The binder covers a mostly helical face of acyl carrier protein from Gammaproteobacteria, where exposed hydrophobic side chains lie between acidic residues on one side and basic residues and a loop on the other. The binder is a 69-residue minibinder that meets this face with its first and third helices.

Target sequence: MSTDTAMSASTSTGTSTDTPVSREAIFAQVRKILVELFEIDAGDIHPEARLYEDLDIDSIDAVDLVVELKQFTGRRVNPEDFKSVRSINDVVTAVERLMQR

Starting binder sequence: SLFRRKMRRVMAKILAALRAAGGRSLEEVFEERVDRILDEELESEEDKRRIRDLLYEEKEFFIMFARAQ

The two are predicted to dock like this:
């Protein structure tokens, strides 16, 4: 019986596609939360959309969003982490920073 | 869902109470009003417990939003 090891892999395939968090994956999750929680049209959710002016997210909605982001990231979220957040892209950046800590 | 609507009513009342605090400490007003509002708005002890835990966990966000009039 011959044992086939014909694939001499260059073992530097350690190039990982399992980067734990990508901005695109975070954006997709944020969009999912916004659609499910606030019934916002998915077509209105794009990186430049402003939470308050464009999507009608108020202070109560913002607390709801924070709660869902805590569950998604498993991380503590403080007000300082979100004080300058205005757009979807800002949310994605804030989440990215949380997951890097 | 019905739970989520109840939660949002409670959260709105907490925020309103903080905004009406005048010169009082917002932490004191928060801790003073939470149980009263829960009892007024909710019947289920499980709902009260779940929402109370959320309110206390997010207390600093409520205070920040109350100040950001």
């Amino acid at each position: 019986m011959s044992t086939d090891t014909a694939m001499s892999a260059s073992t530097s395939t350690g190039t990982s596609t399992d980067t734990p968090v990508s901005r695109e994956a975070i954006f997709a999750q944020v969009r999912k939360i916004l659609v499910e929680l606030f019934e916002i049209d998915a077509g209105d959710i794009h990186p430049e959309a402003r939470l308050y002016e464009d999507l009608d997210i108020d202070s109560i909605d913002a607390v709801d969003l924070v709660v869902e982001l805590k569950q998604f990231t498993g991380r503590r979220v403080n007000p300082e982490d979100f004080k300058s957040v205005r757009s979807i892209n800002d949310v994605v950046t804030a989440v990215e920073r949380l997951m890097q800590r | 869902s019905l739970f989520r609507r109840k939660m949002r009513r409670v959260m709105a009342k907490i925020l309103a109470a903080l905004r009406a605090a005048g010169g009082r400490s917002l932490e004191e007003v928060f801790e003073e009003r939470v149980d009263r509002i829960l009892d007024e708005e909710l019947e289920s002890e499980e709902d009260k417990r779940r929402i109370r835990d959320l309110l206390y966990e997010e207390k600093e966000f409520f205070i920040m939003f109350a100040r950001a009039q």

All structures and outcomes here are computed, so experiments might show something different. Each mutant is made from the best design so far, called the reference, and compared with it.

## Mutant 1: R8K and F65Y

Q: How does the mutant with R8K in helix 1 and F65Y in helix 3 fare against the starting design?

A: It is predicted to fare far worse. In the reference, Arg8 lies against the target's Ile60 and forms salt bridges with Asp61 and Asp64, while Phe65 covers the target's Ser59, Ala62 and Val63. The mutant cannot be placed reliably. Lysine may bridge the aspartates less well, or tyrosine's hydroxyl may not fit.

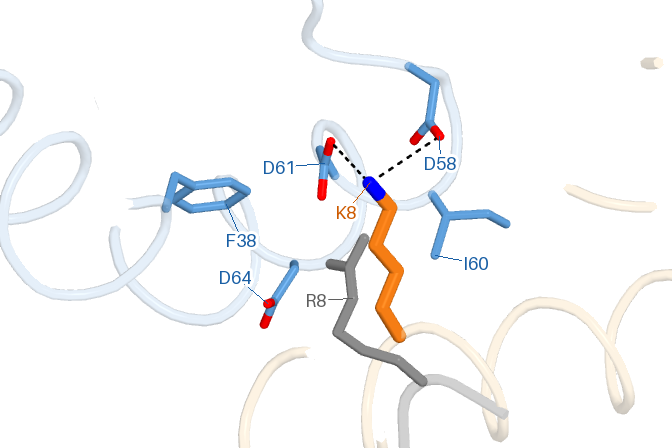
R8K is shown near the target's Ile60, Asp61 and Asp64, with the old side chain gray, the new one orange and target residues blue. Dashes in these pictures mark polar contacts in a single prediction; the discussion ignores those that don't recur across predictions.

## Mutant 2: E57G and E58G

Q: Do E57G and E58G, both in helix 3, strengthen, weaken or preserve binding?

A: They weaken it, by this prediction. Both glutamates form salt bridges with the target's Lys70, and Glu58 also rests on its Val67. The glycines only graze the target. Lost charge pairing probably matters, and glycine also tends to loosen a helix.

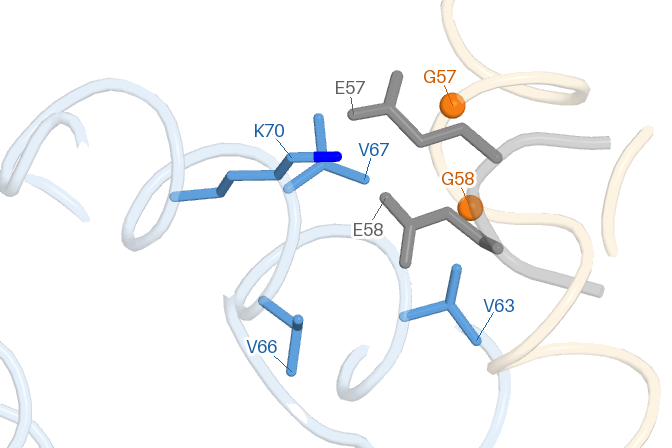
E57G and E58G are shown with the target's Val63, Val67 and Lys70.

## Mutant 3: L15A and F65L

Q: Would the mutant with L15A in helix 1 and F65L in helix 3 outcompete the reference?

A: No, it is expected to lose. Leu15 sits against the target's Ser59 and Ile60, next to the patch under Phe65. Both replacements shrink hydrophobic side chains, which may leave this area poorly filled, but the mutant's position on the target is too uncertain to tell.

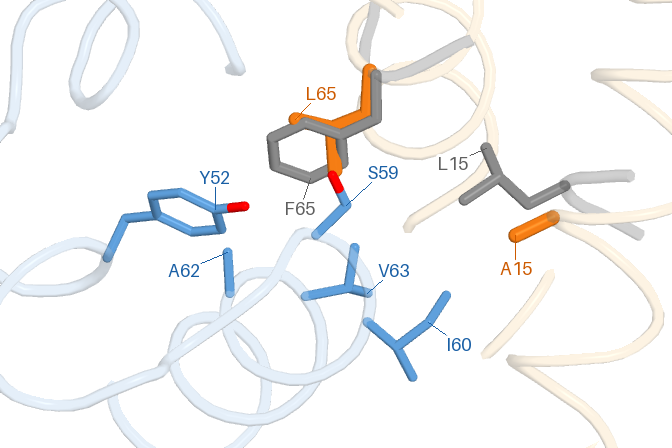
L15A and F65L are shown with the target's Ser59, Ile60, Ala62 and Val63.

## Mutant 4: E57H

Q: How does E57H alone compare with the reference?

A: It fares worse in the prediction, and no dependable binding arrangement emerges. Histidine lacks the negative charge that pairs Glu57 with the target's Lys70, which suggests that this salt bridge is useful.

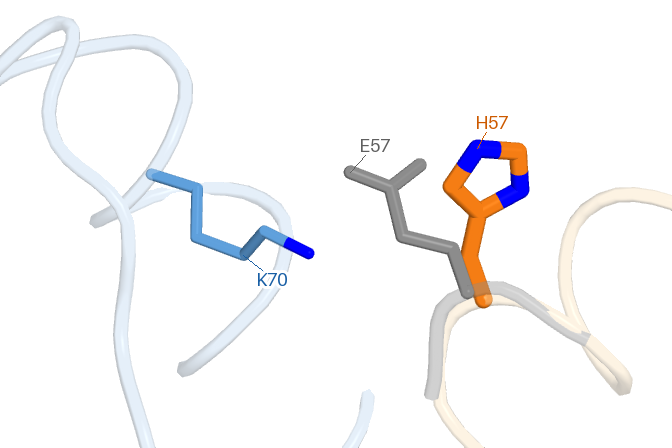
E57H is shown beside the target's Lys70.

## Mutant 5: L54F and F61S

Q: What is the best estimate for L54F with F61S, both in helix 3?

A: Predicted binding weakens. Phe54 keeps the contact that Leu54 makes with the target's Val67. Ser61, however, makes only glancing contact, whereas Phe61 lies across the target's Val66, Val77, Asn78 and Pro79. The binder's Glu57 also loses its salt bridge. Removing the ring at 61 is the likelier cause, though neither replacement is tested alone.

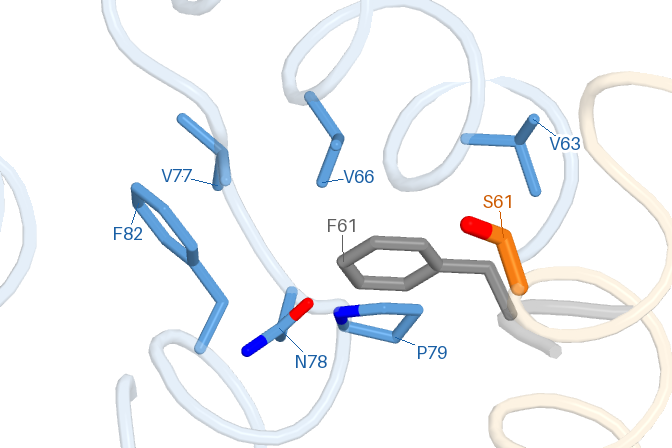
F61S is shown with the target's Val66, Val77, Asn78 and Pro79.

## Mutant 6: F61Y

Q: Would F61Y outcompete the reference?

A: Yes, by a wide predicted margin. Like phenylalanine, Tyr61 rests on the target's Val66 and Pro79, but it also reaches Phe82 and hydrogen-bonds to the loop backbone at Val77 and Asn78. The added hydroxyl probably anchors a ring that already fits. Nearby, the binder's Glu57 gains a backbone hydrogen bond to the target's Arg76, and Glu58 gains a salt bridge to that arginine while leaving Val67. This mutant becomes the reference.

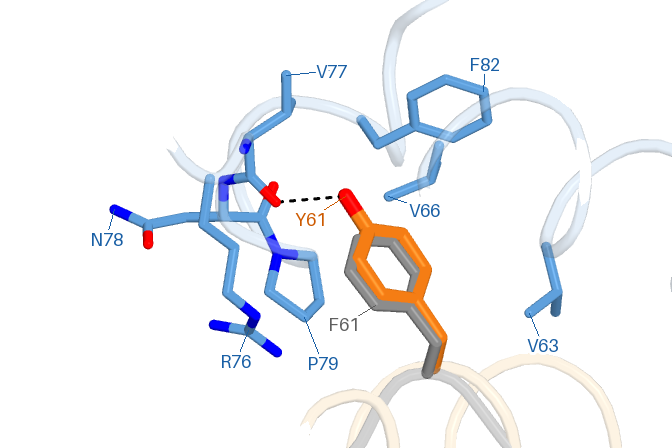
F61Y is shown with the target's Val66, Val77, Asn78, Pro79 and Phe82.

## Mutant 7: E60D and Y61Q

Q: How do the neighboring replacements E60D and Y61Q fare?

A: They fare far worse in the model, which finds no trustworthy placement. The binder's Glu60 pairs with the target's Arg76 and touches Pro79, and aspartate may be too short to do so. Glutamine can form hydrogen bonds but lacks the ring that Tyr61 lays against the target. Either change could be responsible.

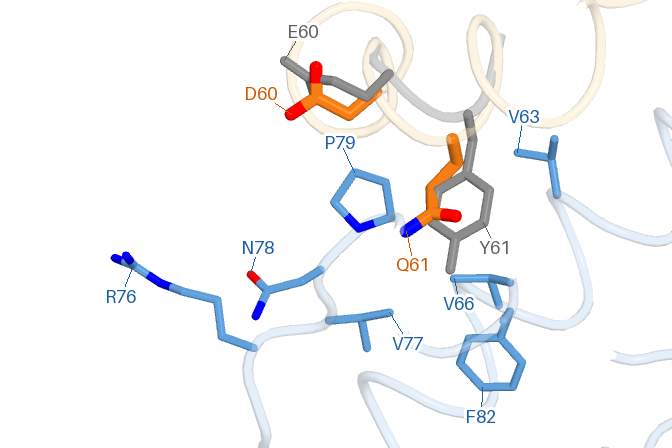
E60D and Y61Q are shown with the target's Val66, Arg76 and Pro79.

## Mutant 8: R4Y

Q: Does R4Y, near the start of helix 1, strengthen, weaken or preserve binding?

A: It weakens binding greatly, by this estimate. Arg4 touches the target's Leu37 and forms a salt bridge with Asp64. Tyr4 touches both but has no charge to offer, and the binder's distant Glu58 loses its bridge to the target's Arg76. This acidic edge seems to need a positive partner.

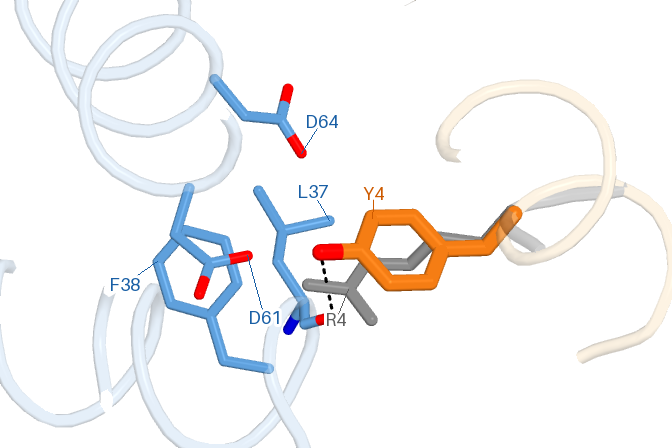
R4Y is shown near the target's Leu37 and Asp64, with the old binder laid onto the new pose.

## Mutant 9: A12V

Q: Would the mutant with A12V in helix 1 win the target from the reference?

A: No, it is predicted to lose. Ala12 fits against the target's Ile60, yet the larger valine only brushes it. A branched side chain may prevent close approach here, and valine also suits a helix less well than alanine.

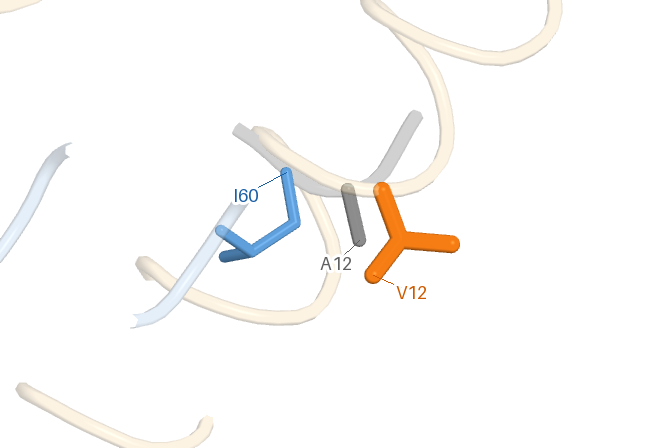
A12V is shown beside the target's Ile60.

## Mutant 10: E58Y and I63F

Q: How does the mutant with E58Y and I63F, both in helix 3, fare?

A: It is predicted to fare better. Glu58 gives up salt bridges to the target's Lys70 and Arg76, and Tyr58 instead lies against Val66, Val67 and Arg76. Covering those valines plausibly outweighs the lost charge pairs, including the one between the binder's Glu60 and the target's Arg76. Binder position 63 makes no lasting target contact before or after, but an indirect contribution remains possible. Both replacements enter the reference.

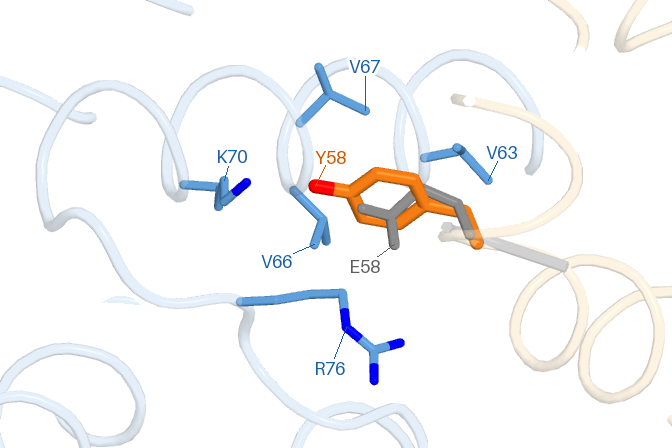
E58Y is shown with the target's Val66, Val67, Lys70 and Arg76.

## Mutant 11: V10A

Q: What is the best estimate of how V10A, in helix 1, affects binding?

A: It strengthens predicted binding. Neither side chain holds a contact with the target, although the binder's Tyr58 now also reaches the target's Val63. Direct contacts at position 10 do not explain the gain, but alanine may steady the helix. V10A is carried forward.

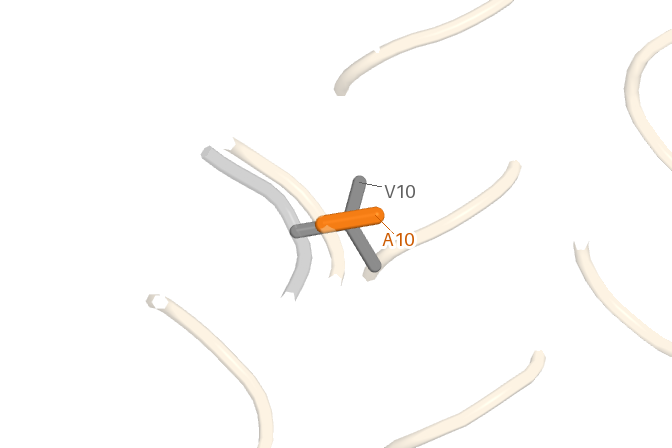
V10A is shown, with no target residue close enough to be drawn.

## Mutant 12: E57Q and F62W

Q: Would E57Q with F62W, both in helix 3, outcompete the reference?

A: No, the prediction puts it far behind and leaves its placement unresolved. Glutamine removes the charge that pairs Glu57 with the target's Lys70, while tryptophan may be too bulky where Phe62 meets the target's Val63. The result agrees with the other losses at position 57, without isolating the cause.

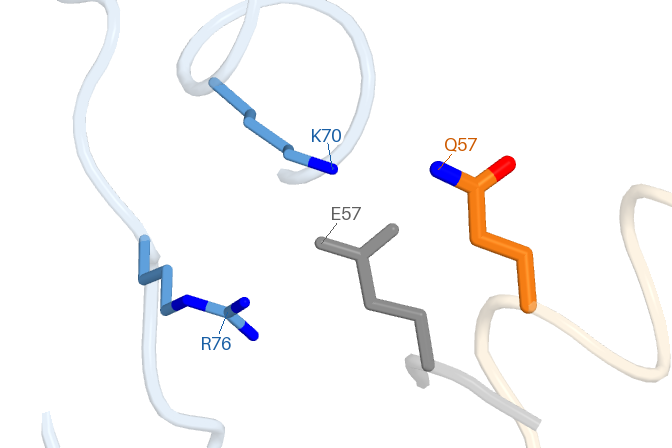
E57Q is shown with the target's Lys70 and Arg76.

## Mutant 13: L54A

Q: How does L54A in helix 3 compare with the reference?

A: Its computed binding is far worse. Leu54 rests on the target's Val67, whereas alanine keeps no consistent contact. A modest hydrophobic contact can apparently matter a great deal, though leucine may also support the binder's own fold.

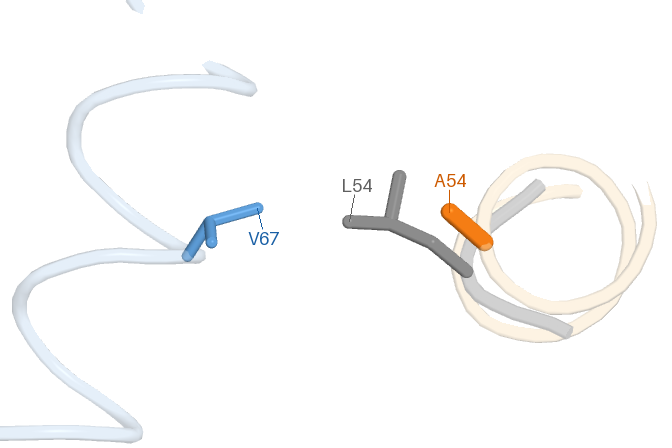
L54A is shown beside the target's Val67.

## Mutant 14: Y61M

Q: Does Y61M strengthen, weaken or preserve binding?

A: It weakens binding sharply, by this prediction. Met61 touches the target's Val63, Val66 and Pro79, but loses Phe82 and the hydrogen bonds to the Val77 and Asn78 backbone. The binder's Glu57 and Tyr58 also lose interactions with the target's Arg76. Hydrophobic bulk alone seems insufficient to hold this loop.

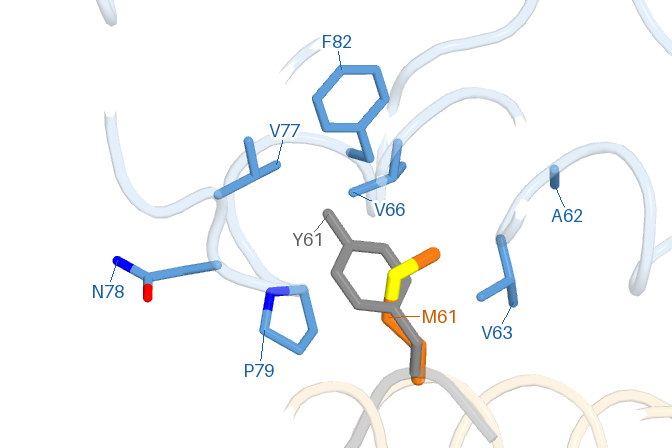
Y61M is shown with the target's Val63, Val66, Val77, Asn78, Pro79 and Phe82.

## Mutant 15: M7K and R8S

Q: Would M7K with R8S, both in helix 1, beat the reference to the target?

A: No, it is expected to lose. Met7 only skims the target's Asp64, whereas Lys7 forms a salt bridge with it. Ser8 hydrogen-bonds to the same aspartate but gives up Arg8's salt bridges and its contact with the target's Ile60. The binder's Arg4 also loses its bridge to Asp64. Moving the charge apparently fails to replace what arginine provides.

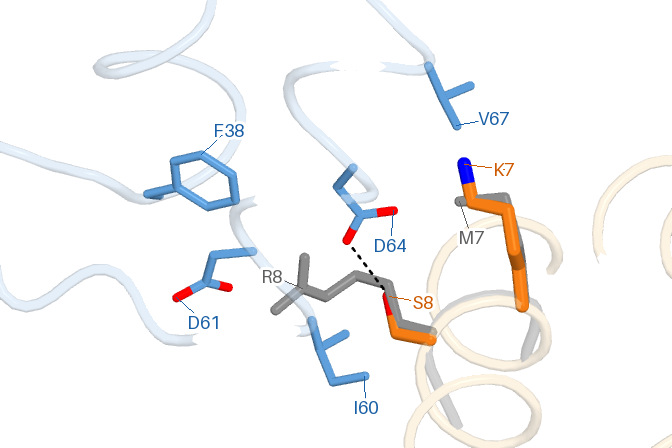
M7K and R8S are shown with the target's Ile60, Asp61 and Asp64.

## Mutant 16: A12E and Y58W

Q: How does the mutant with A12E in helix 1 and Y58W in helix 3 fare?

A: It fares far worse in the prediction. Glu12 still touches the target's Ile60 but brings negative charge toward an acidic region. Trp58 keeps the target's Val63 and Val66, and trades Val67 and Arg76 for Pro79. The binder's Leu54 loses its contact, and Arg4 and Glu57 lose salt bridges to the target's Glu68 and Lys70, respectively. The larger ring may shift the helix, but the two effects cannot be separated.

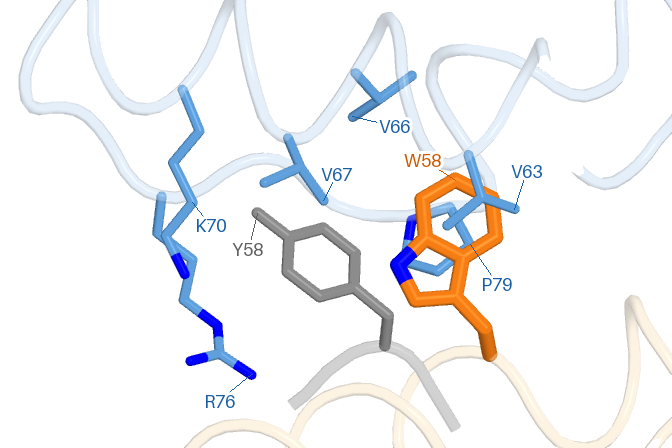
Y58W is shown with the target's Val63, Val66, Val67, Arg76 and Pro79.

## What this target wants

The best design is mutant 11, which carries V10A, E58Y, F61Y and I63F. It is predicted to bind far better than the start, with a confidently modelled interface.

Final binder sequence: SLFRRKMRRAMAKILAALRAAGGRSLEEVFEERVDRILDEELESEEDKRRIRDLLYEYKEYFFMFARAQ

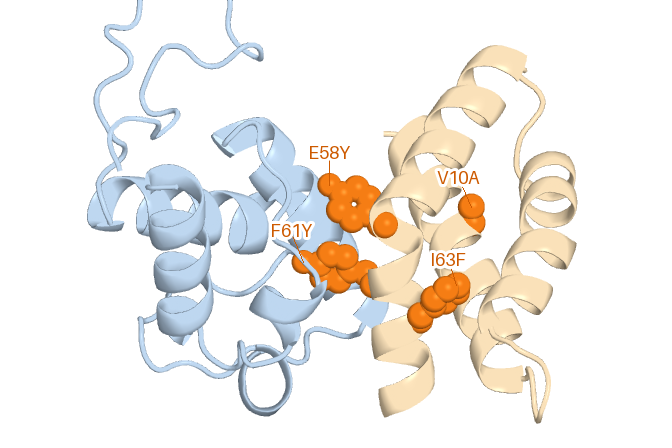
The final complex shows the target in pale blue, the binder in pale orange and the side chains that differ from the start as orange spheres.

On binder helix 3, the predictions most clearly favor tyrosine at 61, with its ring against the target's Val66, Pro79 and Phe82 and its hydroxyl available to the loop backbone. They also favor hydrophobic cover for the target's Val63, Val66 and Val67, supplied by Leu54, Tyr58, Phe62 and Phe65, though the last three are changed only in pairs. Binder position 57 appears to need a negative charge facing the target's Lys70.

On helix 1, they favor arginines at 4 and 8 facing the target's Asp61, Asp64 and Glu68. Met11, Leu15 and a small Ala12 surround the target's Ile60. Away from the interface, alanine is preferred to valine at binder position 10.

The predictions argue against removing these charges, trimming the hydrophobic contacts, enlarging Ala12 or giving up the ring at 61. Tryptophan at 58 or 62 also warrants caution, although each appears only alongside another replacement.